# Designing an antibody Fv against a bacterial Roadblock/LAMTOR2 domain protein

The target is a Roadblock/LAMTOR2 domain-containing protein from bacteria, and the binder is an antibody Fv with one VH and one VL domain. The site is awkward: arginines lie close to acidic residues, so a charge that suits one neighbor may offend the next. Greasy footholds are few, and much of the surface is loop, where exposed backbone must be satisfied as well as side chains. Structures and binding effects alike were computed, the latter from a model's score for the interface, and nothing here was measured.

Target sequence: MLPEALLDRIFQLSPRVRYAAVRVGTQLWVRQREGIANASAAETDRFEELLVNPALLTLVTQRGAIDCGGARCLLVRYGQCFQFVRAWADGHVSVALDPAADVIGLAGQLDGLLEGMAS

Starting design, VH and VL: VH: EVQLVESGGGLVQPGGSLRLSCATSGFTFSQYLMSWVRQPPGKALEWLGFIRSKAAGYTTEYSASVKGRFSISRDNSQSILYLQMNTLRAEDSATYYCAREEYKIEALDYWGQGTSVTVSS VL: DIVMTQSPSSLAVSAGEKVTMSCKSSQSLQLTGENLNFLAWYQQKPGQSPKLLIYWASKRASGVPDRFTGSGSGTDFTLTINGVQAEDLAVYYCKQRYDGTTFGGGTKLELK

Predicted structure:
């Protein structure tokens, strides 16, 4: 599955998706929701997806392997969004969700979507 | 010239089953999310469920009122949307519409003319 | 589930008058921090299927006359018809798409 096709699926899942990114190695595909005025800066997106999220995934993956059955995903509550992060292929998928959303339900839908599209 | 045409409505007994069809033309059917919406006589519109596009893997969602009894499917080679209705009740009597959703606007931009379903003994 | 409440249930006006009708949601339909609300308005003329009028609370669908204006945000939305015409006789429905999909009960517009 091409990263652009995966982004298409993520944005069609729910109107509550604000932003999505796919990282494979050092390559990054980023998409903002159409119609928003307050998109994040490209440099902030690169910092988040090339440094922050890979570091967080490494830590939780190592922790989960001990006795929690591995890591499935991260949910991070920022002031303006929930960020869903999950390992996918040789990288990760990152999805910013509206903070007023039922993020547990959306995370389950994202997990199901990504398991159906394994690399 | 987008067109949506429902068919398959009729009279059915409580507990029975019925399958509605929605024939579509004038657009690339597989690229669109498709919904079923019903309207009992003299009452408001009620969304029943949808089936997503090819890009979204044709996944379905249903309203609580019909989940478990109704199922939505699509034949993308013939451009036909289906609604399978099982365990029908009197309160399922309504006009049933199919509608296309443009996901970039989150709205139902084209509707069929509707087909009537009457559930009575 | 998000409940959509429309008012009034019906109203009657003379041709050429301004009409407003209300749609309220039990939860905000606004994408946080954005002027983007997942609220649509539909028109259903007698004996016809619904037709999309407004999406994103304020954007007119293609072919919809300028006299139709959607406004509001969060939980409170308004449809305005400036200069009602005879062909506007219909029931008007609002519908949310923020979480699931829910229609309001409708507002019936009649001409005196």
């Amino acid at each position: 599955m091409l990263p652009e096709a995966l982004l298409d699926r993520i944005f069609q899942l729910s109107p509550r998706v604000r932003y999505a990114a796919v990282r494979v190695g050092t390559q990054l595909w980023v998409r903002q929701r159409e119609g928003i005025a307050n998109a994040s800066a490209a440099e902030t997106d690169r910092f988040e997806e090339l440094l922050v999220n890979p570091a967080l995934l490494t830590l939780v993956t190592q922790r989960g392997a001990i006795d929690c059955g591995g890591a499935r995903c991260l949910l991070v509550r920022y002031g303006q969004c929930f960020q869903f992060v999950r390992a996918w292929a040789d990288g990760h998928v990152s999805v910013a969700l509206d903070p007023a959303a039922d993020v547990i339900g959306l995370a389950g839908q994202l997990d199901g979507l990504l398991e159906g599209m394994a690399s | 010239e987008v067109q949506l045409v429902e068919s398959g409505g009729g009279l059915v007994q409580p507990g029975g089953s019925l399958r509605l069809s929605c024939a579509t033309s004038g657009f690339t059917f597989s690229q669109y999310l498709m919904s079923w919406v019903r309207q009992p006589p003299g009452k408001a519109l009620e969304w029943l469920g949808f089936i997503r596009s090819k890009a979204a893997g044709y996944t379905t969602e249903y309203s609580a009122s019909v989940k478990g009894r109704f199922s939505i499917s699509r034949d993308n080679s013939q451009s036909i949307l289906y609604l399978q209705m099982n365990t029908l009740r009197a309160e399922d009597s309504a006009t049933y519409y199919c509608a296309r959703e443009e996901y970039k606007i989150e709205a139902l931009d084209y509707w069929g003319q509707g087909t009537s379903v009457t559930v009575s003994s | 589930d998000i409940v959509m409440t429309q008012s009034p249930s019906s109203l009657a006006v003379s041709a050429g008058e301004k009409v407003t009708m209300s749609c309220k949601s039990s939860q905000s339909l606004q994408l946080t921090g954005e002027n983007l609300n997942f609220l649509a308005w539909y028109q259903q003329k007698p004996g016809q299927s619904p037709k999309l009028l407004i999406y994103w609370a304020s954007k007119r669908a293609s072919g919809v006359p300028d006299r139709f204006t959607g406004s509001g945000s969060g939980t409170d939305f308004t449809l305005t018809i400036n200069g009602v015409q005879a062909e506007d006789l219909a029931v008007y429905y609002c519908k949310q798409r923020y979480d699931g999909t829910t229609f309001g009960g409708g507002t019936k517009l009649e001409l005196k």

Residues are numbered sequentially along each chain. In the starting model, VH sat over the target's helical stretch from Arg9 to Leu13, with Arg52 bonded to the backbone of Gln12 and Leu13. VL covered the loops, where its Glu34 paired with target Arg18 and its Asp99 with target Arg16.

## 1. VL L31E

Leu31 sits in CDR-L1, where it packed against target Arg18 and Asp98. The replacement exchanged a greasy side chain for an acidic one between two opposite charges. It scored far below the starting design, which remained the best design so far. Glu31 did form a salt bridge with Arg18, but it also lay close to Asp98, and the modelled pose shifted. Repulsion between the two acids probably outweighed the new attraction.

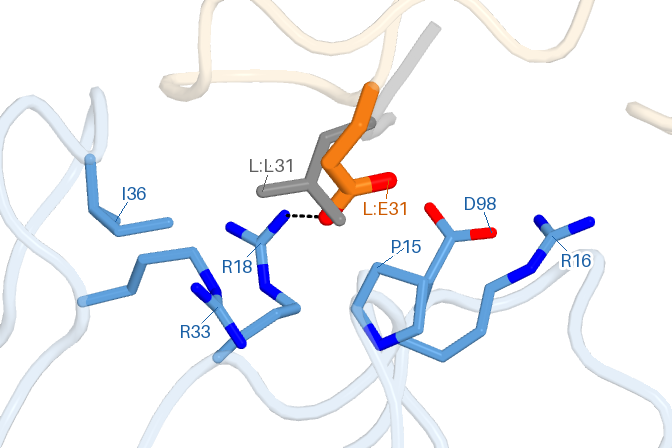
Close-up of VL L31E, with the old side chain in gray, the new one in orange and target residues including Arg18 and Asp98 in blue. Throughout, dashed lines are the polar contacts of just the one model drawn; the text follows the consensus of the predictions, so the two can differ.

## 2. VH A56G

Ala56, in CDR-H2, packed on target Gln12 through its single methyl group. This replacement removed that methyl. The design was superior by the score and became the best design so far. Gly56 made only slight contact with Arg9 and Gln12, while VH Arg52 now packed on Gln12 too. Several contacts disappeared elsewhere, including a backbone hydrogen bond from VH Ala55 to Arg9, so the contact list doesn't account for the gain. Less bulk beside Gln12 may have helped.

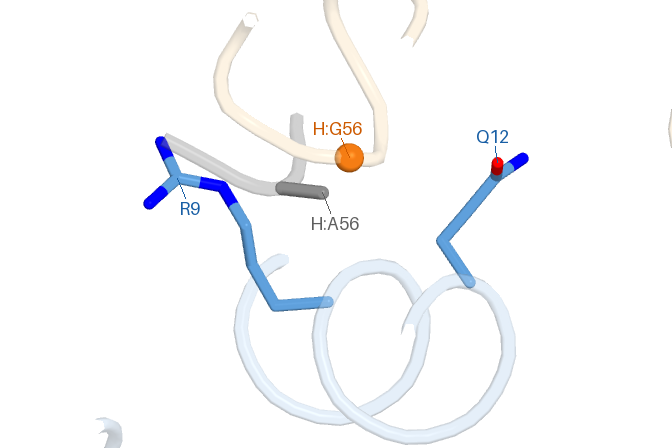
Close-up of VH A56G beside target residues Arg9 and Gln12.

## 3. VH A55S with VH Y103H

Two VH replacements came together. Ala55, in CDR-H2, packed on target Asp8 and Gln12; Tyr103, in CDR-H3, packed on Gln12. The pair scored above the best design so far and was carried forward. Ser55 still packed on Asp8, and it gained a hydrogen bond to Gln12 and a backbone-to-backbone one with Arg9. His103 kept its packing on Gln12. A small hydroxyl plausibly suits this polar spot better than a methyl, but the two replacements were never separated, so neither can claim the gain.

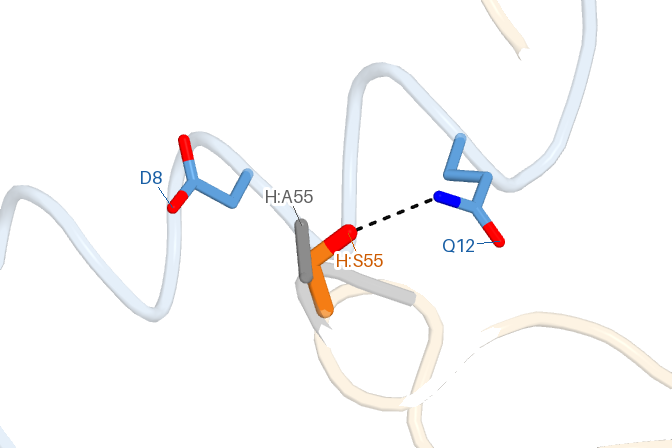
Close-up of VH A55S, with target residues Asp8 and Gln12.

## 4. VH R52N

Arg52, in CDR-H2, used its side chain to hydrogen-bond to the backbone of target Gln12 and Leu13, and it packed on both residues. Asparagine is also polar but much shorter and uncharged. The predicted effect was strongly negative, and the best design so far stood. Asn52 kept only the bond to the backbone of Gln12, and neighboring VH Ser53 lost its own hydrogen bonds to that residue. The likely reason is length: asparagine is too short to cover what arginine covered.

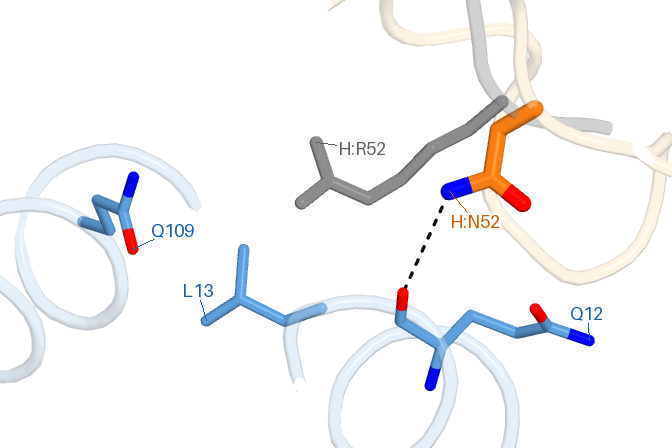
Close-up of VH R52N, with target residues Gln12, Leu13 and Gln109.

## 5. VH R52Y

The same arginine, with the same contacts to Gln12 and Leu13, was next replaced by tyrosine, which is large and aromatic but has just one hydroxyl for hydrogen bonding. By the score this was far inferior to the best design so far, which was kept. Tyr52 packed on both target residues and bonded to the backbone of Leu13, but the bond to the backbone of Gln12 was gone. Bulk alone, it seems, did not make up for arginine's richer hydrogen bonding.

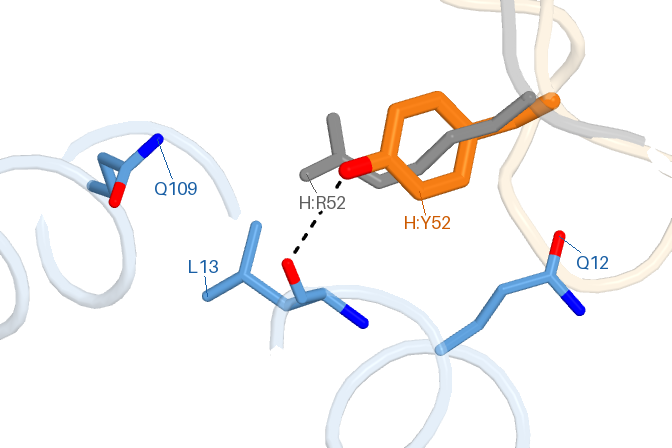
Close-up of VH R52Y, with target residues Gln12, Leu13 and Gln109.

## 6. VH G56S

Gly56, in CDR-H2, made only slight contact with target Arg9 and Gln12. Serine offered a small polar side chain in its place. The design scored far below the best design so far and was set aside. On paper Ser56 did well, packing on Gln12 and hydrogen-bonding to it. Yet neighboring VH Ser55 lost its own hydrogen bond to Gln12 and its backbone-to-backbone bond with Arg9. Even a small side chain here may disturb the neighboring residue, though the contacts alone hardly explain so large a drop.

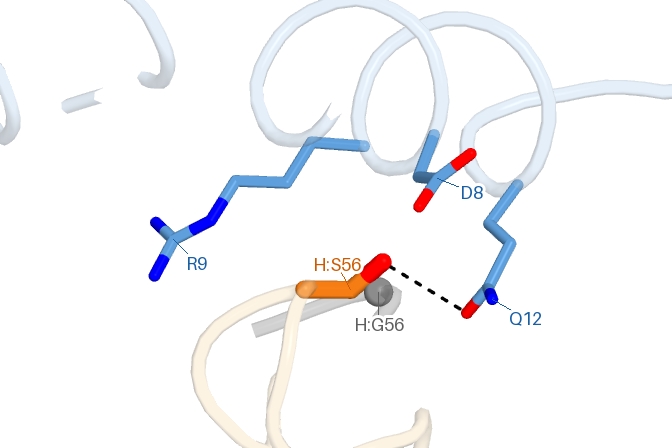
Close-up of VH G56S, with target residues Asp8, Arg9 and Gln12.

## 7. VH L33V with VL L31Y

One replacement was made in each chain. VH Leu33, in CDR-H1, packed on target Gln12; VL Leu31 packed on Arg18 and Asp98. Valine trimmed the first, and tyrosine enlarged the second and gave it a hydroxyl. Together they had a strongly negative predicted effect, and the best design so far was unchanged. The model placed neither new side chain reliably, so there are no contacts to interpret and no way to divide the loss.

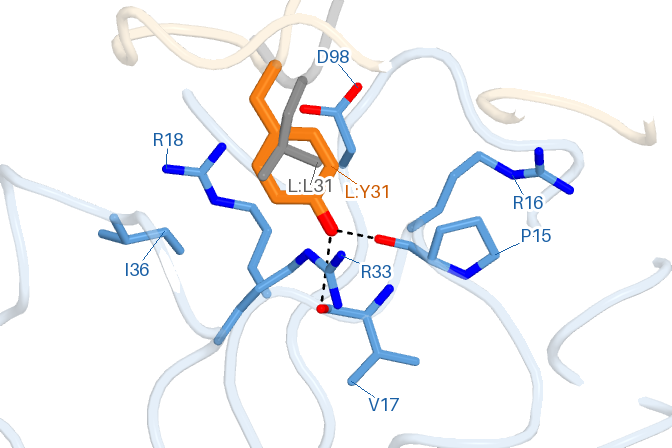
Close-up of VL L31Y, with target residues including Arg18, Ile36 and Asp98.

## 8. VL T32H

Thr32, in CDR-L1, hydrogen-bonded through its backbone to target Arg18 and Asp98, while its side chain bonded to Asp98 and packed on Pro99. Histidine is larger and aromatic. The score barely moved, and the best design so far was retained. His32 kept both backbone hydrogen bonds and the packing on Pro99, and it gave up the side-chain bond to Asp98 for new packing on Gln80. The preserved backbone bonds may be why the position tolerated the change.

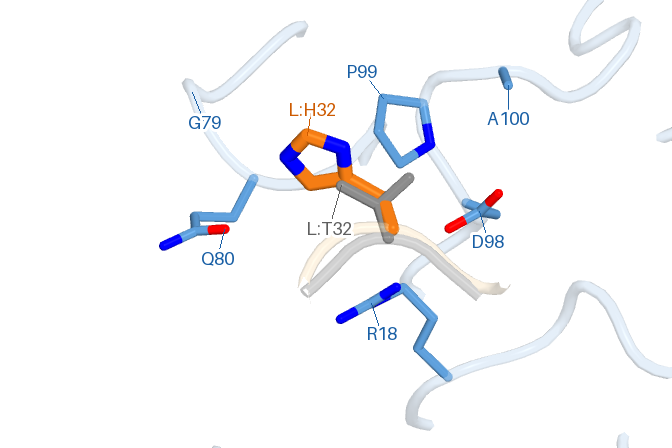
Close-up of VL T32H, with target residues including Arg18, Gln80, Asp98 and Pro99.

## 9. VH S53K with VL L31D

VH Ser53, in CDR-H2, hydrogen-bonded to target Gln12 through both backbone and side chain, and VL Leu31 again packed on Arg18 and Asp98. Lysine brought length and positive charge to the first position, aspartate a short acid to the second. The pair was far inferior by the score, leaving the best design so far in place. Neither new side chain had a trustworthy modelled position. Aspartate near Asp98 raises the same worry about like charges as glutamate did, but the loss can't be assigned to either replacement.

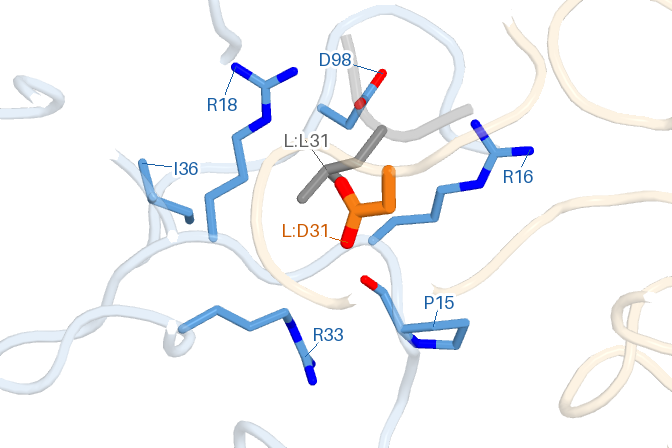
Close-up of VL L31D, with target residues including Arg18, Ile36 and Asp98.

## 10. VH R52F with VL T32S

Arg52 still held the backbone of Gln12 and Leu13 and packed on both, and VL Thr32 still bonded to Arg18 and Asp98 and packed on Pro99. Phenylalanine kept bulk at the first position but no polar group; serine kept the hydroxyl at the second and dropped a methyl. This design scored far below the best design so far and was not adopted. Ser32 reproduced every contact of Thr32. Phe52 packed on Gln12 and Leu13 but made no hydrogen bonds, which makes it the likelier culprit, though the pair was not split. VH Lys104 also lost its salt bridge with target Glu34.

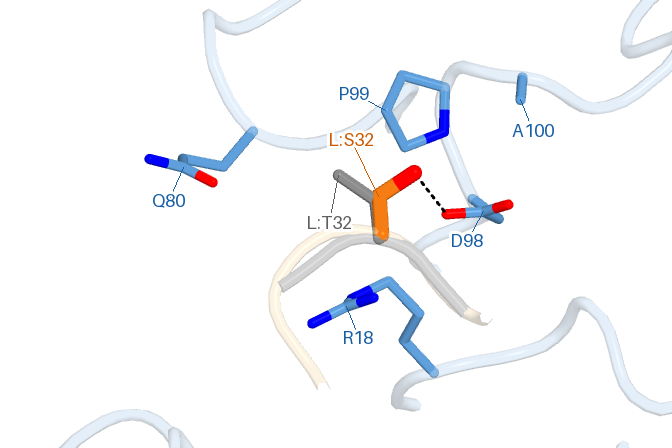
Close-up of VL T32S, with target residues including Arg18, Asp98 and Pro99.

## 11. VH G56E

Gly56, with its slight contact to Arg9 and Gln12, was replaced by glutamate, a long acid within range of a target arginine. The predicted effect was negative and large, so the best design so far held. Glu56 packed on Arg9 and Gln12, but no salt bridge with Arg9 appeared. VH Leu33 lost its packing on Gln12, and Arg52 its packing on Gln12 and Leu13. The longer side chain probably crowded out contacts that its neighbors had been making.

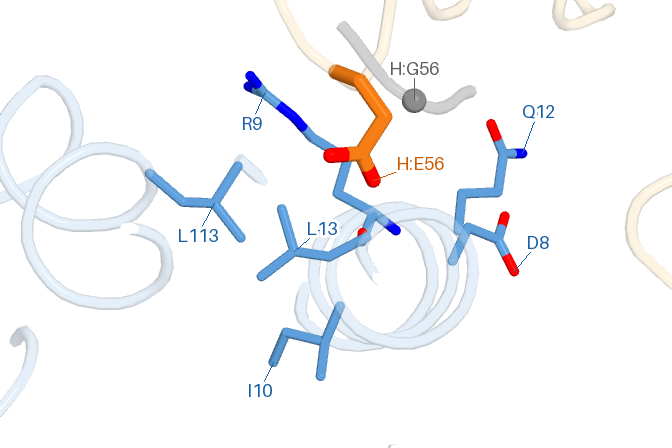
Close-up of VH G56E, with target residues including Arg9, Gln12 and Leu13.

## 12. VL F38I with VL R97T

Both replacements were in VL. Phe38, in CDR-L1, packed on target Pro15 and Arg33; Arg97, in CDR-L3, only grazed Pro15. Isoleucine is smaller and not aromatic, and threonine is short and uncharged. Together they scored far below the best design so far, which stayed. Ile38 made just marginal contact with Pro15 and Arg16, while Thr97 gained a backbone hydrogen bond to Arg16. Several VH contacts with Arg9 and Gln12 were lost as well. Losing the broad aromatic face is a plausible cause, but the pair was tested only together.

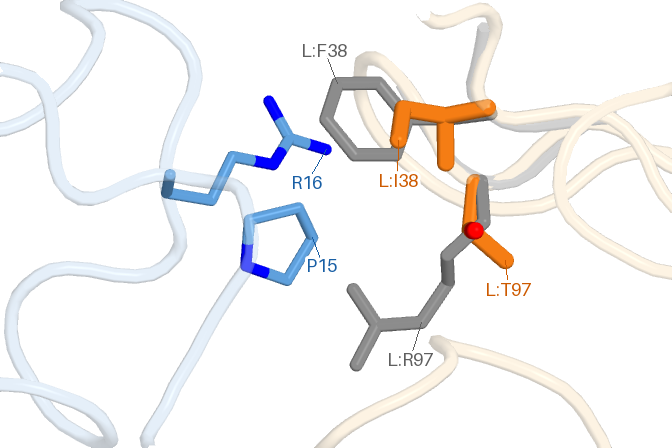
Close-up of VL F38I and R97T near target residues Pro15 and Arg16, with the old binder laid onto the new pose.

## 13. VH G56E with VL R97Q

Glutamate returned at VH position 56, where glycine made its slight contact with Arg9 and Gln12, this time alongside glutamine for VL Arg97, which grazed Pro15. Glutamine removed a positive charge. The result was again far inferior by the score, and the best design so far remained. Glu56 packed on Arg9 and Gln12 as before, and Gln97 touched Pro15 as lightly as arginine had. Since G56E had done badly alone, it probably accounts for much of the loss; the effect of R97Q remains unknown.

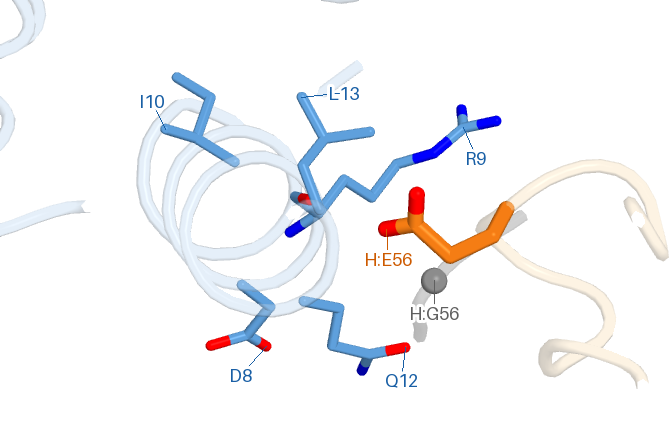
Close-up of VH G56E, from the design that also carried VL R97Q, with target residues including Arg9 and Gln12.

## 14. VL E34D

VL Glu34, in CDR-L1, was among the busiest residues of the interface. It formed a salt bridge with target Arg18, packed on Ile36 and Asn38, and hydrogen-bonded to the side chain of Asn38 and to the backbone of Ala37 and Asn38. Aspartate kept the charge on a shorter side chain. It scored below the best design so far, though not drastically, and was dropped. Asp34 held its bonds to the backbone of Ala37 and Asn38 but lost the salt bridge, probably because it is shorter.

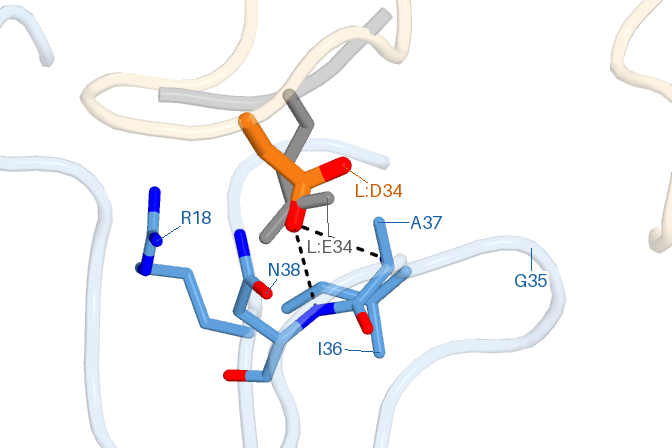
Close-up of VL E34D, with target residues including Arg18, Ala37 and Asn38.

## 15. VL E34Y

The same glutamate, with the same salt bridge and hydrogen bonds, was then replaced by tyrosine, which swaps the charge for an aromatic ring. The design was inferior by the score, and the best design so far was kept. Tyr34 only packed on Ile36. The salt bridge and the bonds to Ala37 and Asn38 were gone, as were backbone hydrogen bonds from neighboring VL Thr32 to Arg18 and Gly33 to Asn38. An uncharged ring cannot replace an acid facing an arginine.

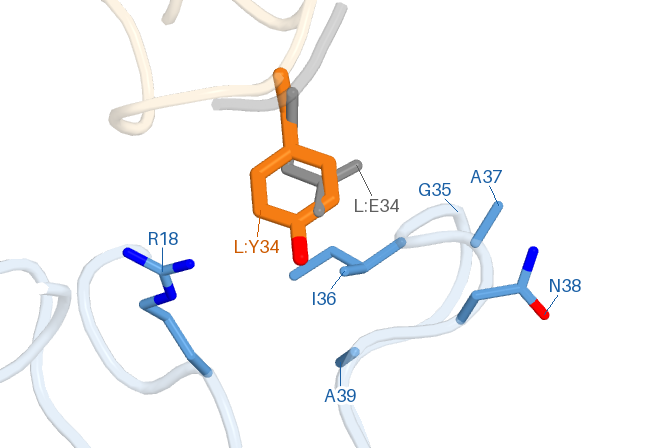
Close-up of VL E34Y, with target residues including Arg18, Ile36 and Asn38.

## 16. VH G56Q with VL Y98I

VH Gly56 made its slight contact with Arg9 and Gln12. VL Tyr98, in CDR-L3, packed on Arg16 and Asp98, hydrogen-bonded to Asp98, and made a backbone hydrogen bond to Arg16. Glutamine added a long neutral side chain, and isoleucine removed a ring and a hydroxyl. The combined predicted effect was strongly negative, and the best design so far was not displaced. Gln56 bonded to the backbone of Arg9 and packed on Arg9, Gln12 and Leu13, but VH Leu33 and Arg52 lost packing. Ile98 kept only packing on Arg16. Either change could have contributed.

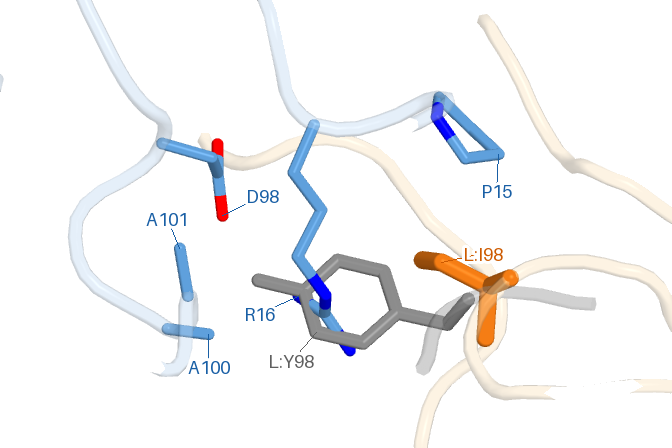
Close-up of VL Y98I, with target residues including Pro15, Arg16 and Asp98.

## The best design overall

The best design overall was the one from the third round, carrying VH A56G, A55S and Y103H. It scored far above the starting design, and its interface was modelled with confidence; whether it binds is unknown.

Final design, VH and VL: VH: EVQLVESGGGLVQPGGSLRLSCATSGFTFSQYLMSWVRQPPGKALEWLGFIRSKSGGYTTEYSASVKGRFSISRDNSQSILYLQMNTLRAEDSATYYCAREEHKIEALDYWGQGTSVTVSS VL: DIVMTQSPSSLAVSAGEKVTMSCKSSQSLQLTGENLNFLAWYQQKPGQSPKLLIYWASKRASGVPDRFTGSGSGTDFTLTINGVQAEDLAVYYCKQRYDGTTFGGGTKLELK

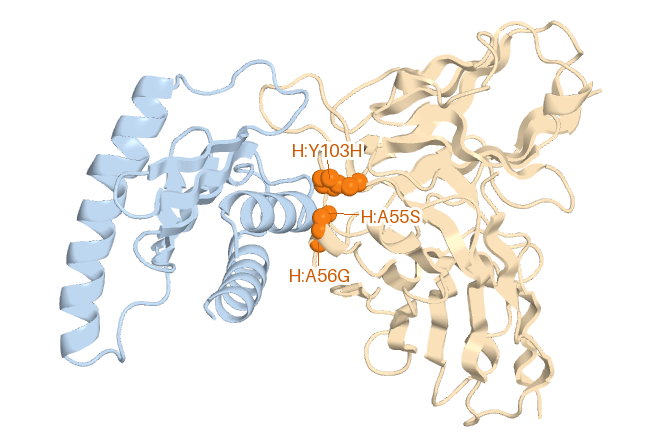
The whole final complex, with the target in pale blue, the binder in pale orange and the side chains that differ from the start as orange spheres.

## What this target wants from a binder

The predictions favor a VH that meets Gln12 and Leu13 with a long, hydrogen-bonding side chain at position 52. Arginine outscored asparagine and tyrosine there, and phenylalanine failed in company. Position 56 favors glycine: alanine scored lower, serine and glutamate much lower, and glutamine also failed, though paired with another change. New contacts at 56 did not rescue any of them. Serine at 55 and histidine at 103 look favorable only as a pair.

In VL, position 34 wants an acid with glutamate's length to meet Arg18 and the Ala37–Asn38 backbone. Position 31 favors leucine. Glutamate failed there alone, and aspartate and tyrosine failed only alongside other changes, so the firmest warning is against an acid near Asp98. Position 32 accepts threonine or histidine about equally.

Aromatic residues at VL 38 and 98 are sensible to keep, but the evidence is confounded, as it is for VH 33, VH 53 and VL 97. The charged partners VH Lys104, VH Glu106 and VL Asp99 match target Glu34, Arg33 and Arg16 in the model, but were never varied. Above all, the predictions caution against judging a replacement by its own new contacts: several gained some and still scored far lower.